# Antibody Fv variants against a Paenibacillaceae iron-binding protein

The target, an iron-binding protein from Paenibacillaceae (possibly one domain of it): MSKVKITKYDEGPFVIQGSFELVDGSGNTFQTSDTIAVCRCGQSKTQPFCDATHKTCGFREASSAQ

The starting Fv, numbered sequentially along each chain: VH: QVQLQQSGAELMNPGASVKISCKSTGYIKGFSDTEWVKQRPGHGLEWMGEIYPITLITNHNEKFKGKAIFTADASSNTAYMELSSLTSEDSAVYYCARGATYKGILEYYWGQGTLVTVSA VL: DVLMTQTPLSLPVSLGDQASISCRSSQTLLSSYGVNLLEWYLQKPGQSPKLLIYKASNRYSGVPDRVSGSGSGTDFTLKISRVEAEDLGVYYCFQDHDYPFTFGGGTKLEIK

Folding the sequences together gives this model.
Amino acid sequence: MSKVKITKYDEGPFVIQGSFELVDGSGNTFQTSDTIAVCRCGQSKTQPFCDATHKTCGFREASSAQ
Amino acid sequence: QVQLQQSGAELMNPGASVKISCKSTGYIKGFSDTEWVKQRPGHGLEWMGEIYPITLITNHNEKFKGKAIFTADASSNTAYMELSSLTSEDSAVYYCARGATYKGILEYYWGQGTLVTVSA
Amino acid sequence: DVLMTQTPLSLPVSLGDQASISCRSSQTLLSSYGVNLLEWYLQKPGQSPKLLIYKASNRYSGVPDRVSGSGSGTDFTLKISRVEAEDLGVYYCFQDHDYPFTFGGGTKLEIK
């Protein structure tokens, strides 16, 4: 069974790797590659995708899987 | 633990191109970029740009757009910078640096530098 | 571009002196998350720069307590309470608040 891997980086994006669809709330599909970064800081200028704004906004977050 | 190993010094003719490598040994746990920094002899430090190897997102200092191209190969943990149309103003030491935060702790590493000398 | 102005350009000291280096930015470095995106580096002759301070006041791992950073917004200071030989070299401030990221011009800390 092939799983999509979603990695939560501290002070950074979700990175999604594998075979997946990203859809908006109306069901429309975004064009994506097999590896994307999704904004977690809320401030990317290319939402929902990361543009490295987490770095320049000083996004703070750290969490670990238990 | 983590070390950044840059390719060796280069003596180049004007108008040529050169490709500098920056290989990471060890593992950086956070979401990291590779940054490139220029230092001409007797001058300060100048940020050239960055590349995120997982996503290939790049950000350039506009001054170096067209001069420098950043690439990366995540499978070999190596980032590259290619300088084109070399002039004497490109003679400098070029550093790579990488950093990320993991569990609230910053890790940040510099390569040893690569001297590029462009003959007059 | 954000202009980073360091003063002084050269700071001659005796070992054991206190040293103070100023860095001023042309725009605020206080981010939307309330973080000052300002770093300090030391470069010794023939070596790569080394990170000393990040986020204006946080000491990087292995940096001694006698080295401290302070300031907010546009005015930042690096202090060394008792200068030792290992502290000699060129200090740079650096901002990663706005692209392109920029360094200050450097301050050479040297023996009188």

All structures and binding outcomes here were predicted computationally rather than measured.

## Light Tyr33 to Glu

Changing light Tyr33 to Glu in CDR-L1 left predicted binding about the same. The tyrosine had hydrogen-bonded to the target's Cys41 backbone and lain against Cys57, Gly58 and Phe59. Glutamate gave up Cys41 and Phe59 but bonded to Gln43 and Arg60, perhaps an even trade. The starting design remained the template.

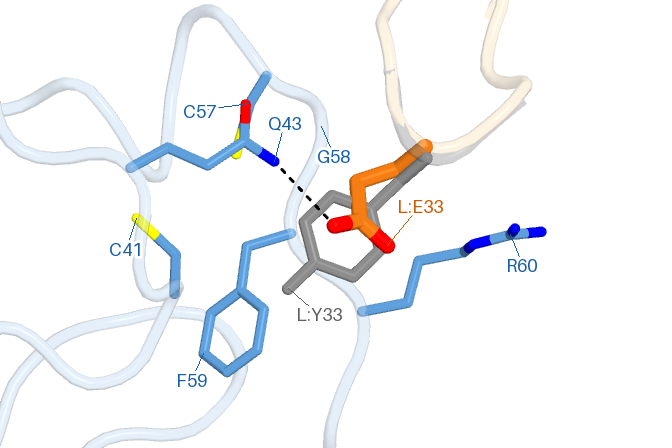
Light Tyr33 (gray) to Glu (orange), with target residues in blue, including Cys41, Gln43 and Cys57 to Arg60. Only one of the repeated predictions is pictured each time, with dashes for its possible hydrogen bonds; the discussion ignores those that don't recur across predictions.

## Heavy Asp33 to Asn

Heavy Asp33 to Asn, in CDR-H1, was expected to make little difference and was not kept. It removed a salt bridge to the target's Lys55. Heavy Glu35 and Glu50 still paired with that lysine, which may explain the tolerance.

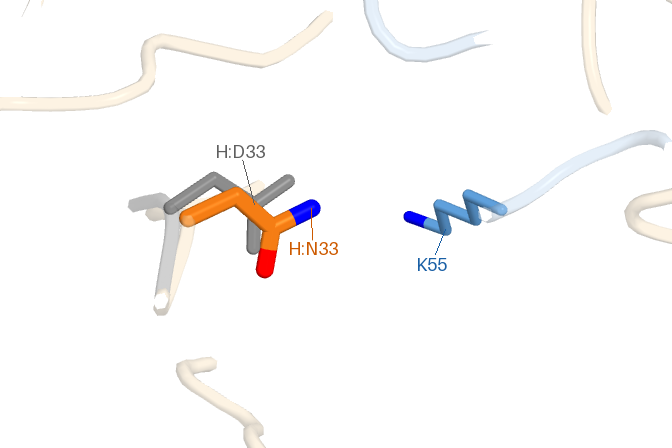
Heavy Asp33 to Asn beside target Lys55.

## Light Asp96 to His

With light Asp96 to His in CDR-L3, the variant was predicted to bind much like the template, which stayed. Aspartate had only grazed the target's Lys55 and Thr56, whereas histidine hydrogen-bonded to the Lys55 backbone. Light Tyr33 lost its backbone bond to target Cys57, possibly cancelling the gain.

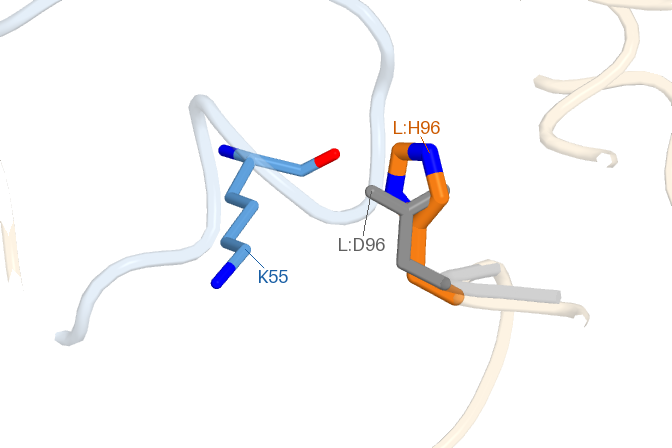
Light Asp96 to His beside target Lys55.

## Heavy Phe31 to Asp, Glu50 to Gln and Tyr102 to Leu

Combining heavy Phe31 to Asp, Glu50 to Gln and Tyr102 to Leu gave a variant expected to be a weaker binder, and it was dropped. It could not be placed reliably on the target. Phe31 had covered the target's Tyr9, Pro13, Val15 and His54, Glu50 had paired with Lys55, and Tyr102 had brushed Asp10. Putting a charge on that largely nonpolar patch was a plausible cause, though no mutation was isolated.

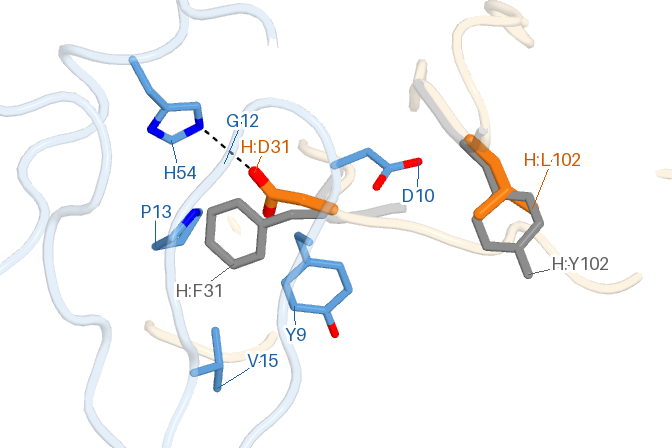
Heavy Phe31 to Asp and Tyr102 to Leu, with target Tyr9, Asp10, Pro13, Val15 and His54.

## Light Phe101 to Leu

Light Phe101 to Leu, in CDR-L3, produced no clear change in predicted binding and was set aside. The ring had rested against the target's helical Lys55 and Thr56, which leucine scarcely reached. That packing appeared dispensable.

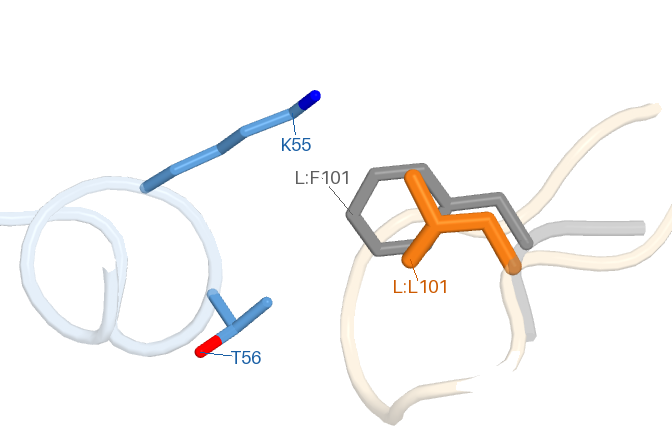
Light Phe101 to Leu beside target Lys55 and Thr56.

## Heavy Asn59 to His and light Asp96 to Ile

The variant pairing heavy Asn59 to His with light Asp96 to Ile was expected to be a stronger binder and became the template. In CDR-H2, asparagine had merely skimmed the target's Asp51 and Ala52, while histidine hydrogen-bonded to the Asp51 backbone. Isoleucine, like aspartate, made only marginal contact with Lys55 and Thr56. The new bond offered a likely explanation, but neither mutation was tested alone.

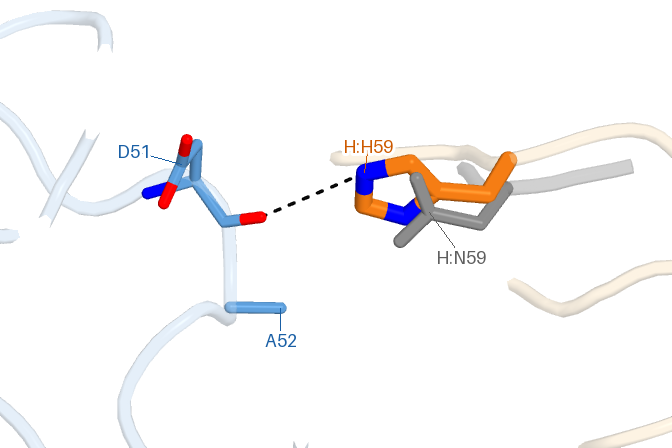
Heavy Asn59 to His beside target Asp51 and Ala52.

## Heavy Gly104 to Ala and light Phe101 to Trp

A weaker binder was predicted when heavy Gly104 to Ala accompanied light Phe101 to Trp, so both were discarded. Tryptophan kept the contacts with target Lys55 and Thr56, and alanine swapped a faint contact with Glu11 for faint ones with Asp10 and Ala62. Light Val35 lost contact with target Gly58. Extra bulk or a stiffer CDR-H3 may have been responsible, but the contacts did not settle it.

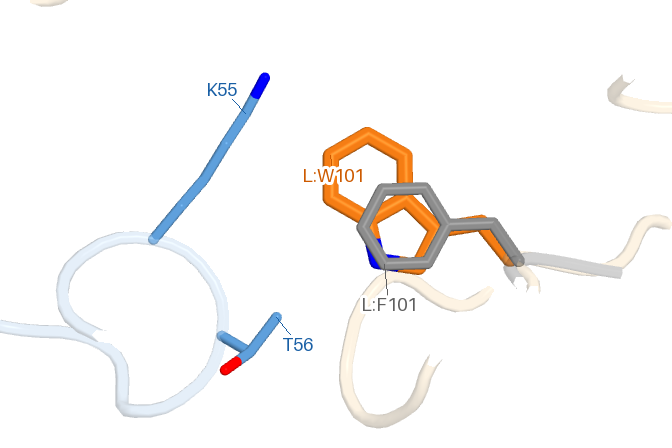
Light Phe101 to Trp beside target Lys55 and Thr56.

## Heavy Thr55 to Val

Heavy Thr55 to Val, in CDR-H2, was expected to give a stronger binder and was carried forward. Threonine had hardly engaged the target's Ile36 and Ala37, whereas valine settled against the strand from Thr35 to Ala37. Replacing a hydroxyl with a methyl preserved the shape and probably suited this mostly nonpolar surface.

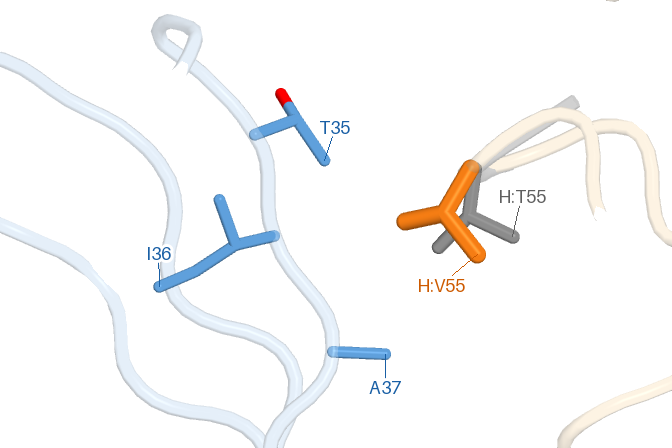
Heavy Thr55 to Val beside target Thr35, Ile36 and Ala37.

## Light Ile96 to Tyr

Predicted binding held steady with light Ile96 to Tyr, and isoleucine was retained. By now it lay against the target's Lys55, as did tyrosine. Light Tyr33 regained its backbone bond to target Cys57 while light Leu37 lost contact with that residue. The larger ring seemed to add little.

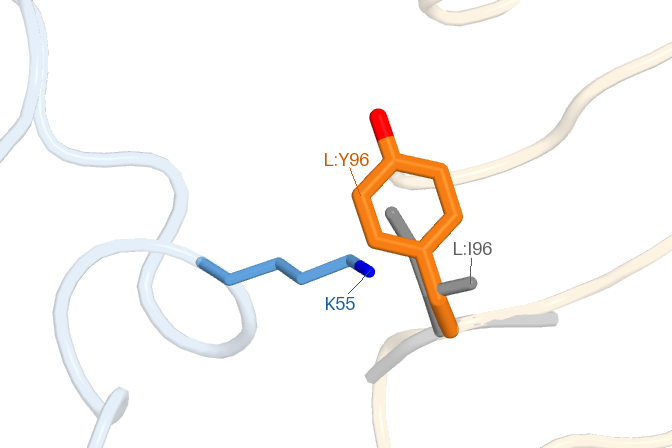
Light Ile96 to Tyr beside target Lys55.

## Light Val35 to Ile and Leu37 to Tyr

Light Val35 to Ile together with Leu37 to Tyr was expected to make a far weaker binder and was rejected. In the template, these CDR-L1 residues fitted against the target, Val35 at Gly58 and Arg60, and Leu37 along Thr56 to Gly58. The variant had no dependable binding pose. Tyrosine may have crowded a close fit, although its effect was not separated from isoleucine's.

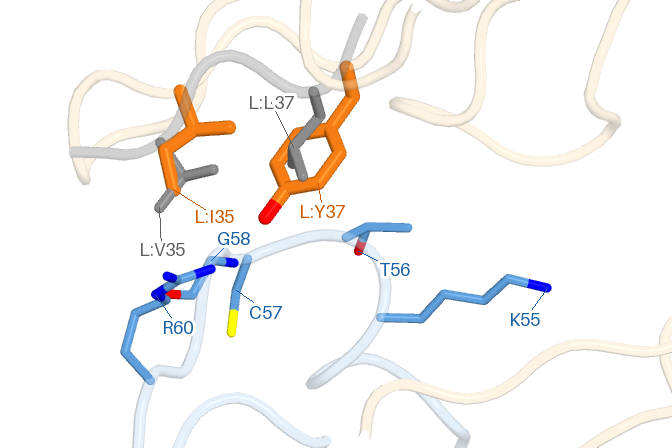
Light Val35 to Ile and Leu37 to Tyr, with target Lys55 to Gly58 and Arg60.

## Heavy Glu50 to Thr

Heavy Glu50 to Thr, in CDR-H2, came out about level with the template in predicted binding and was not adopted. The salt bridge to target Lys55 disappeared, and threonine found no lasting partner. As with heavy Asp33, the remaining acids probably sufficed.

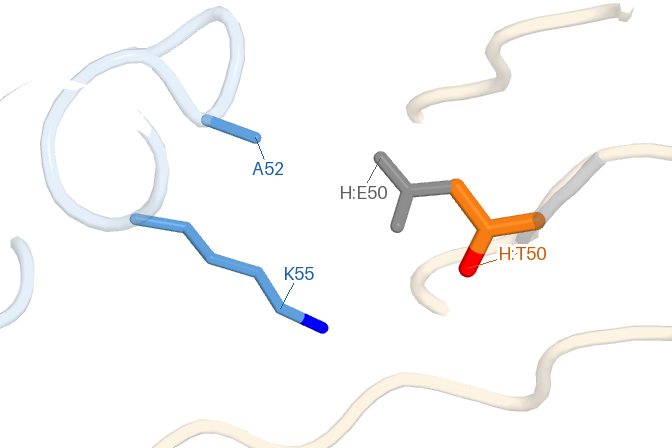
Heavy Glu50 to Thr near target Ala52 and Lys55.

## Light Tyr99 to Arg

A stronger binder was expected from light Tyr99 to Arg in CDR-L3, and this variant became the template. Tyrosine had leaned on the target's Thr56. Arginine kept that contact and added a hydrogen bond to the Ala52 backbone, suggesting that a long, flexible donor suited this loop.

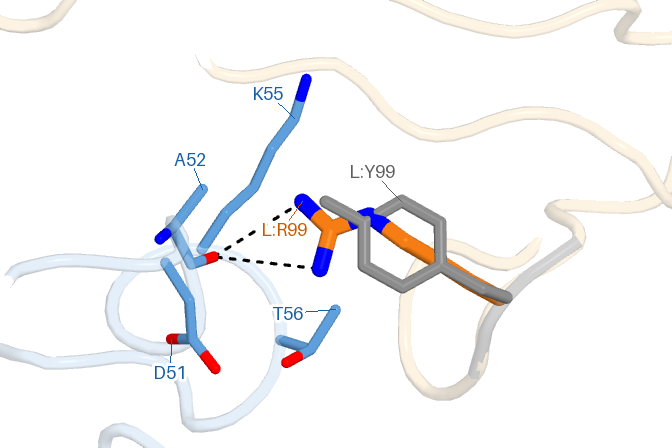
Light Tyr99 to Arg, with target Asp51, Ala52, Lys55 and Thr56.

## Light Tyr33 to Trp, Val35 to Gln and His97 to Val

Together, light Tyr33 to Trp, Val35 to Gln and His97 to Val yielded a variant expected to be a stronger binder, and all were kept. Tryptophan lost the bond to target Cys41 but extended its coverage from Cys57 through Arg60 and made a backbone bond with Cys57. Glutamine preserved valine's contacts and added a hydrogen bond to the Gly58 backbone. Position 97 stayed marginal, near Thr56.

Meanwhile, target Glu11 lost its hydrogen bond with heavy Thr101 and its salt bridge with light Lys55, and light Arg99 left Thr56. The CDR-L1 gains apparently outweighed these losses, though no single mutation could be credited.

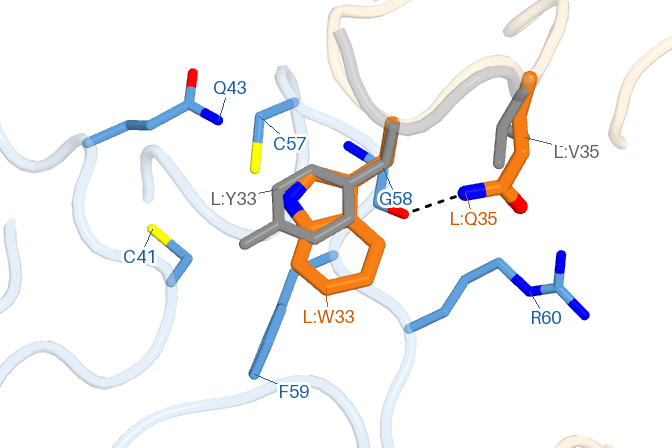
Light Tyr33 to Trp and Val35 to Gln, with target Cys41, Gln43 and Cys57 to Arg60.

## Heavy Ile57 to Ser and light Trp33 to Tyr

Heavy Ile57 to Ser with light Trp33 to Tyr was expected to be a weaker binder, leaving the template unchanged. Serine lost isoleucine's packing against target Cys50 and Asp51. Tyrosine recovered the Cys41 bond but missed Arg60, and light Gln35 no longer bonded to Gly58. Either mutation could have contributed.

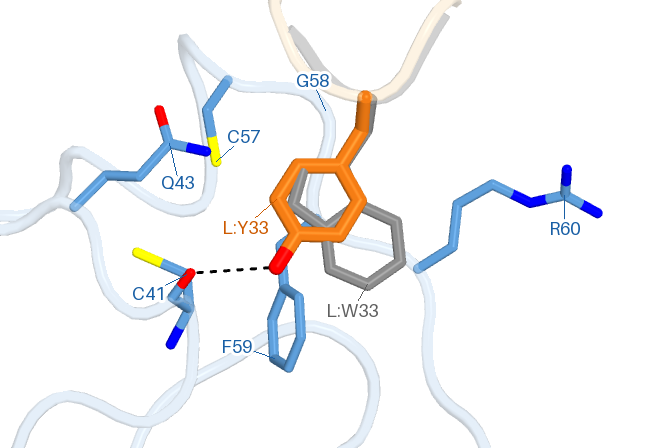
Light Trp33 to Tyr, with target Cys41, Gln43 and Cys57 to Arg60.

## Heavy Lys29 to Asn

Heavy Lys29 to Asn, in CDR-H1, had no appreciable effect on predicted binding and was not kept. Neither residue engaged the target consistently. Elsewhere, heavy Thr101 regained its bond to target Glu11 and light Arg99 its contact with Thr56, without evident benefit.

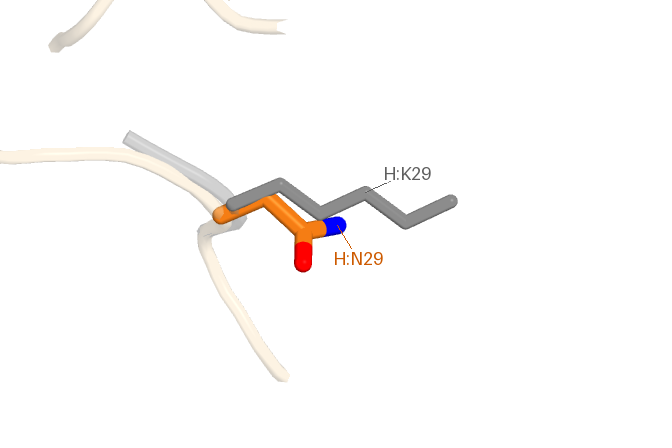
Heavy Lys29 to Asn, with no target residue close enough to be drawn.

## The final design and what the target favored

The best design carried heavy Thr55 to Val and Asn59 to His, plus light Tyr33 to Trp, Val35 to Gln, Asp96 to Ile, His97 to Val and Tyr99 to Arg. It was expected to be a far stronger binder than the starting Fv, with a confidently modelled interface.

Its sequence: VH: QVQLQQSGAELMNPGASVKISCKSTGYIKGFSDTEWVKQRPGHGLEWMGEIYPIVLITHHNEKFKGKAIFTADASSNTAYMELSSLTSEDSAVYYCARGATYKGILEYYWGQGTLVTVSA VL: DVLMTQTPLSLPVSLGDQASISCRSSQTLLSSWGQNLLEWYLQKPGQSPKLLIYKASNRYSGVPDRVSGSGSGTDFTLKISRVEAEDLGVYYCFQIVDRPFTFGGGTKLEIK

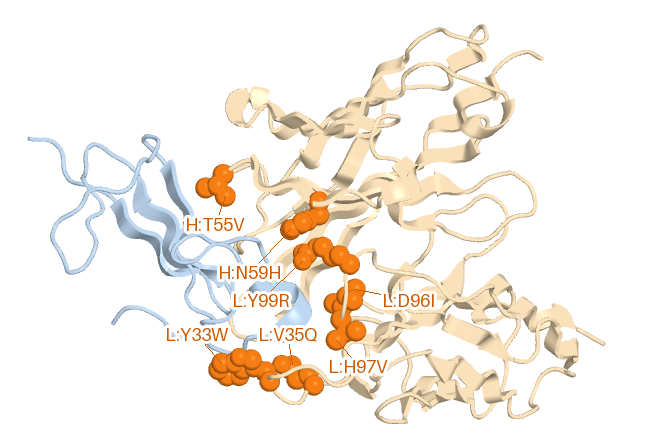
The final complex, with the target pale blue, the binder pale orange and side chains differing from the start as orange spheres.

The predictions favored nonpolar heavy-chain side chains, most clearly Val55 against the target's Thr35 to Ala37 strand. Heavy Phe31 over the Tyr9 patch and Ile57 at Cys50 also looked worth preserving. They favored hydrogen-bond donors that reached the target's backbone: light Arg99 at Ala52 and, on evidence from combined mutations, heavy His59 at Asp51 and light Gln35 at Gly58. The best design also laid a broad aromatic, light Trp33, along target Cys57 to Arg60, with light Leu37 beside Thr56 and Gly58.

Heavy Asp33, Glu35 and Glu50 surrounded the target's Lys55, though either Asp33 or Glu50 could be spared individually. Light position 96 accepted varied side chains. The changes to avoid, each implicated only in combination, were charge at heavy 31, a small polar residue at heavy 57, and added bulk at light 37, light 101 or heavy 104.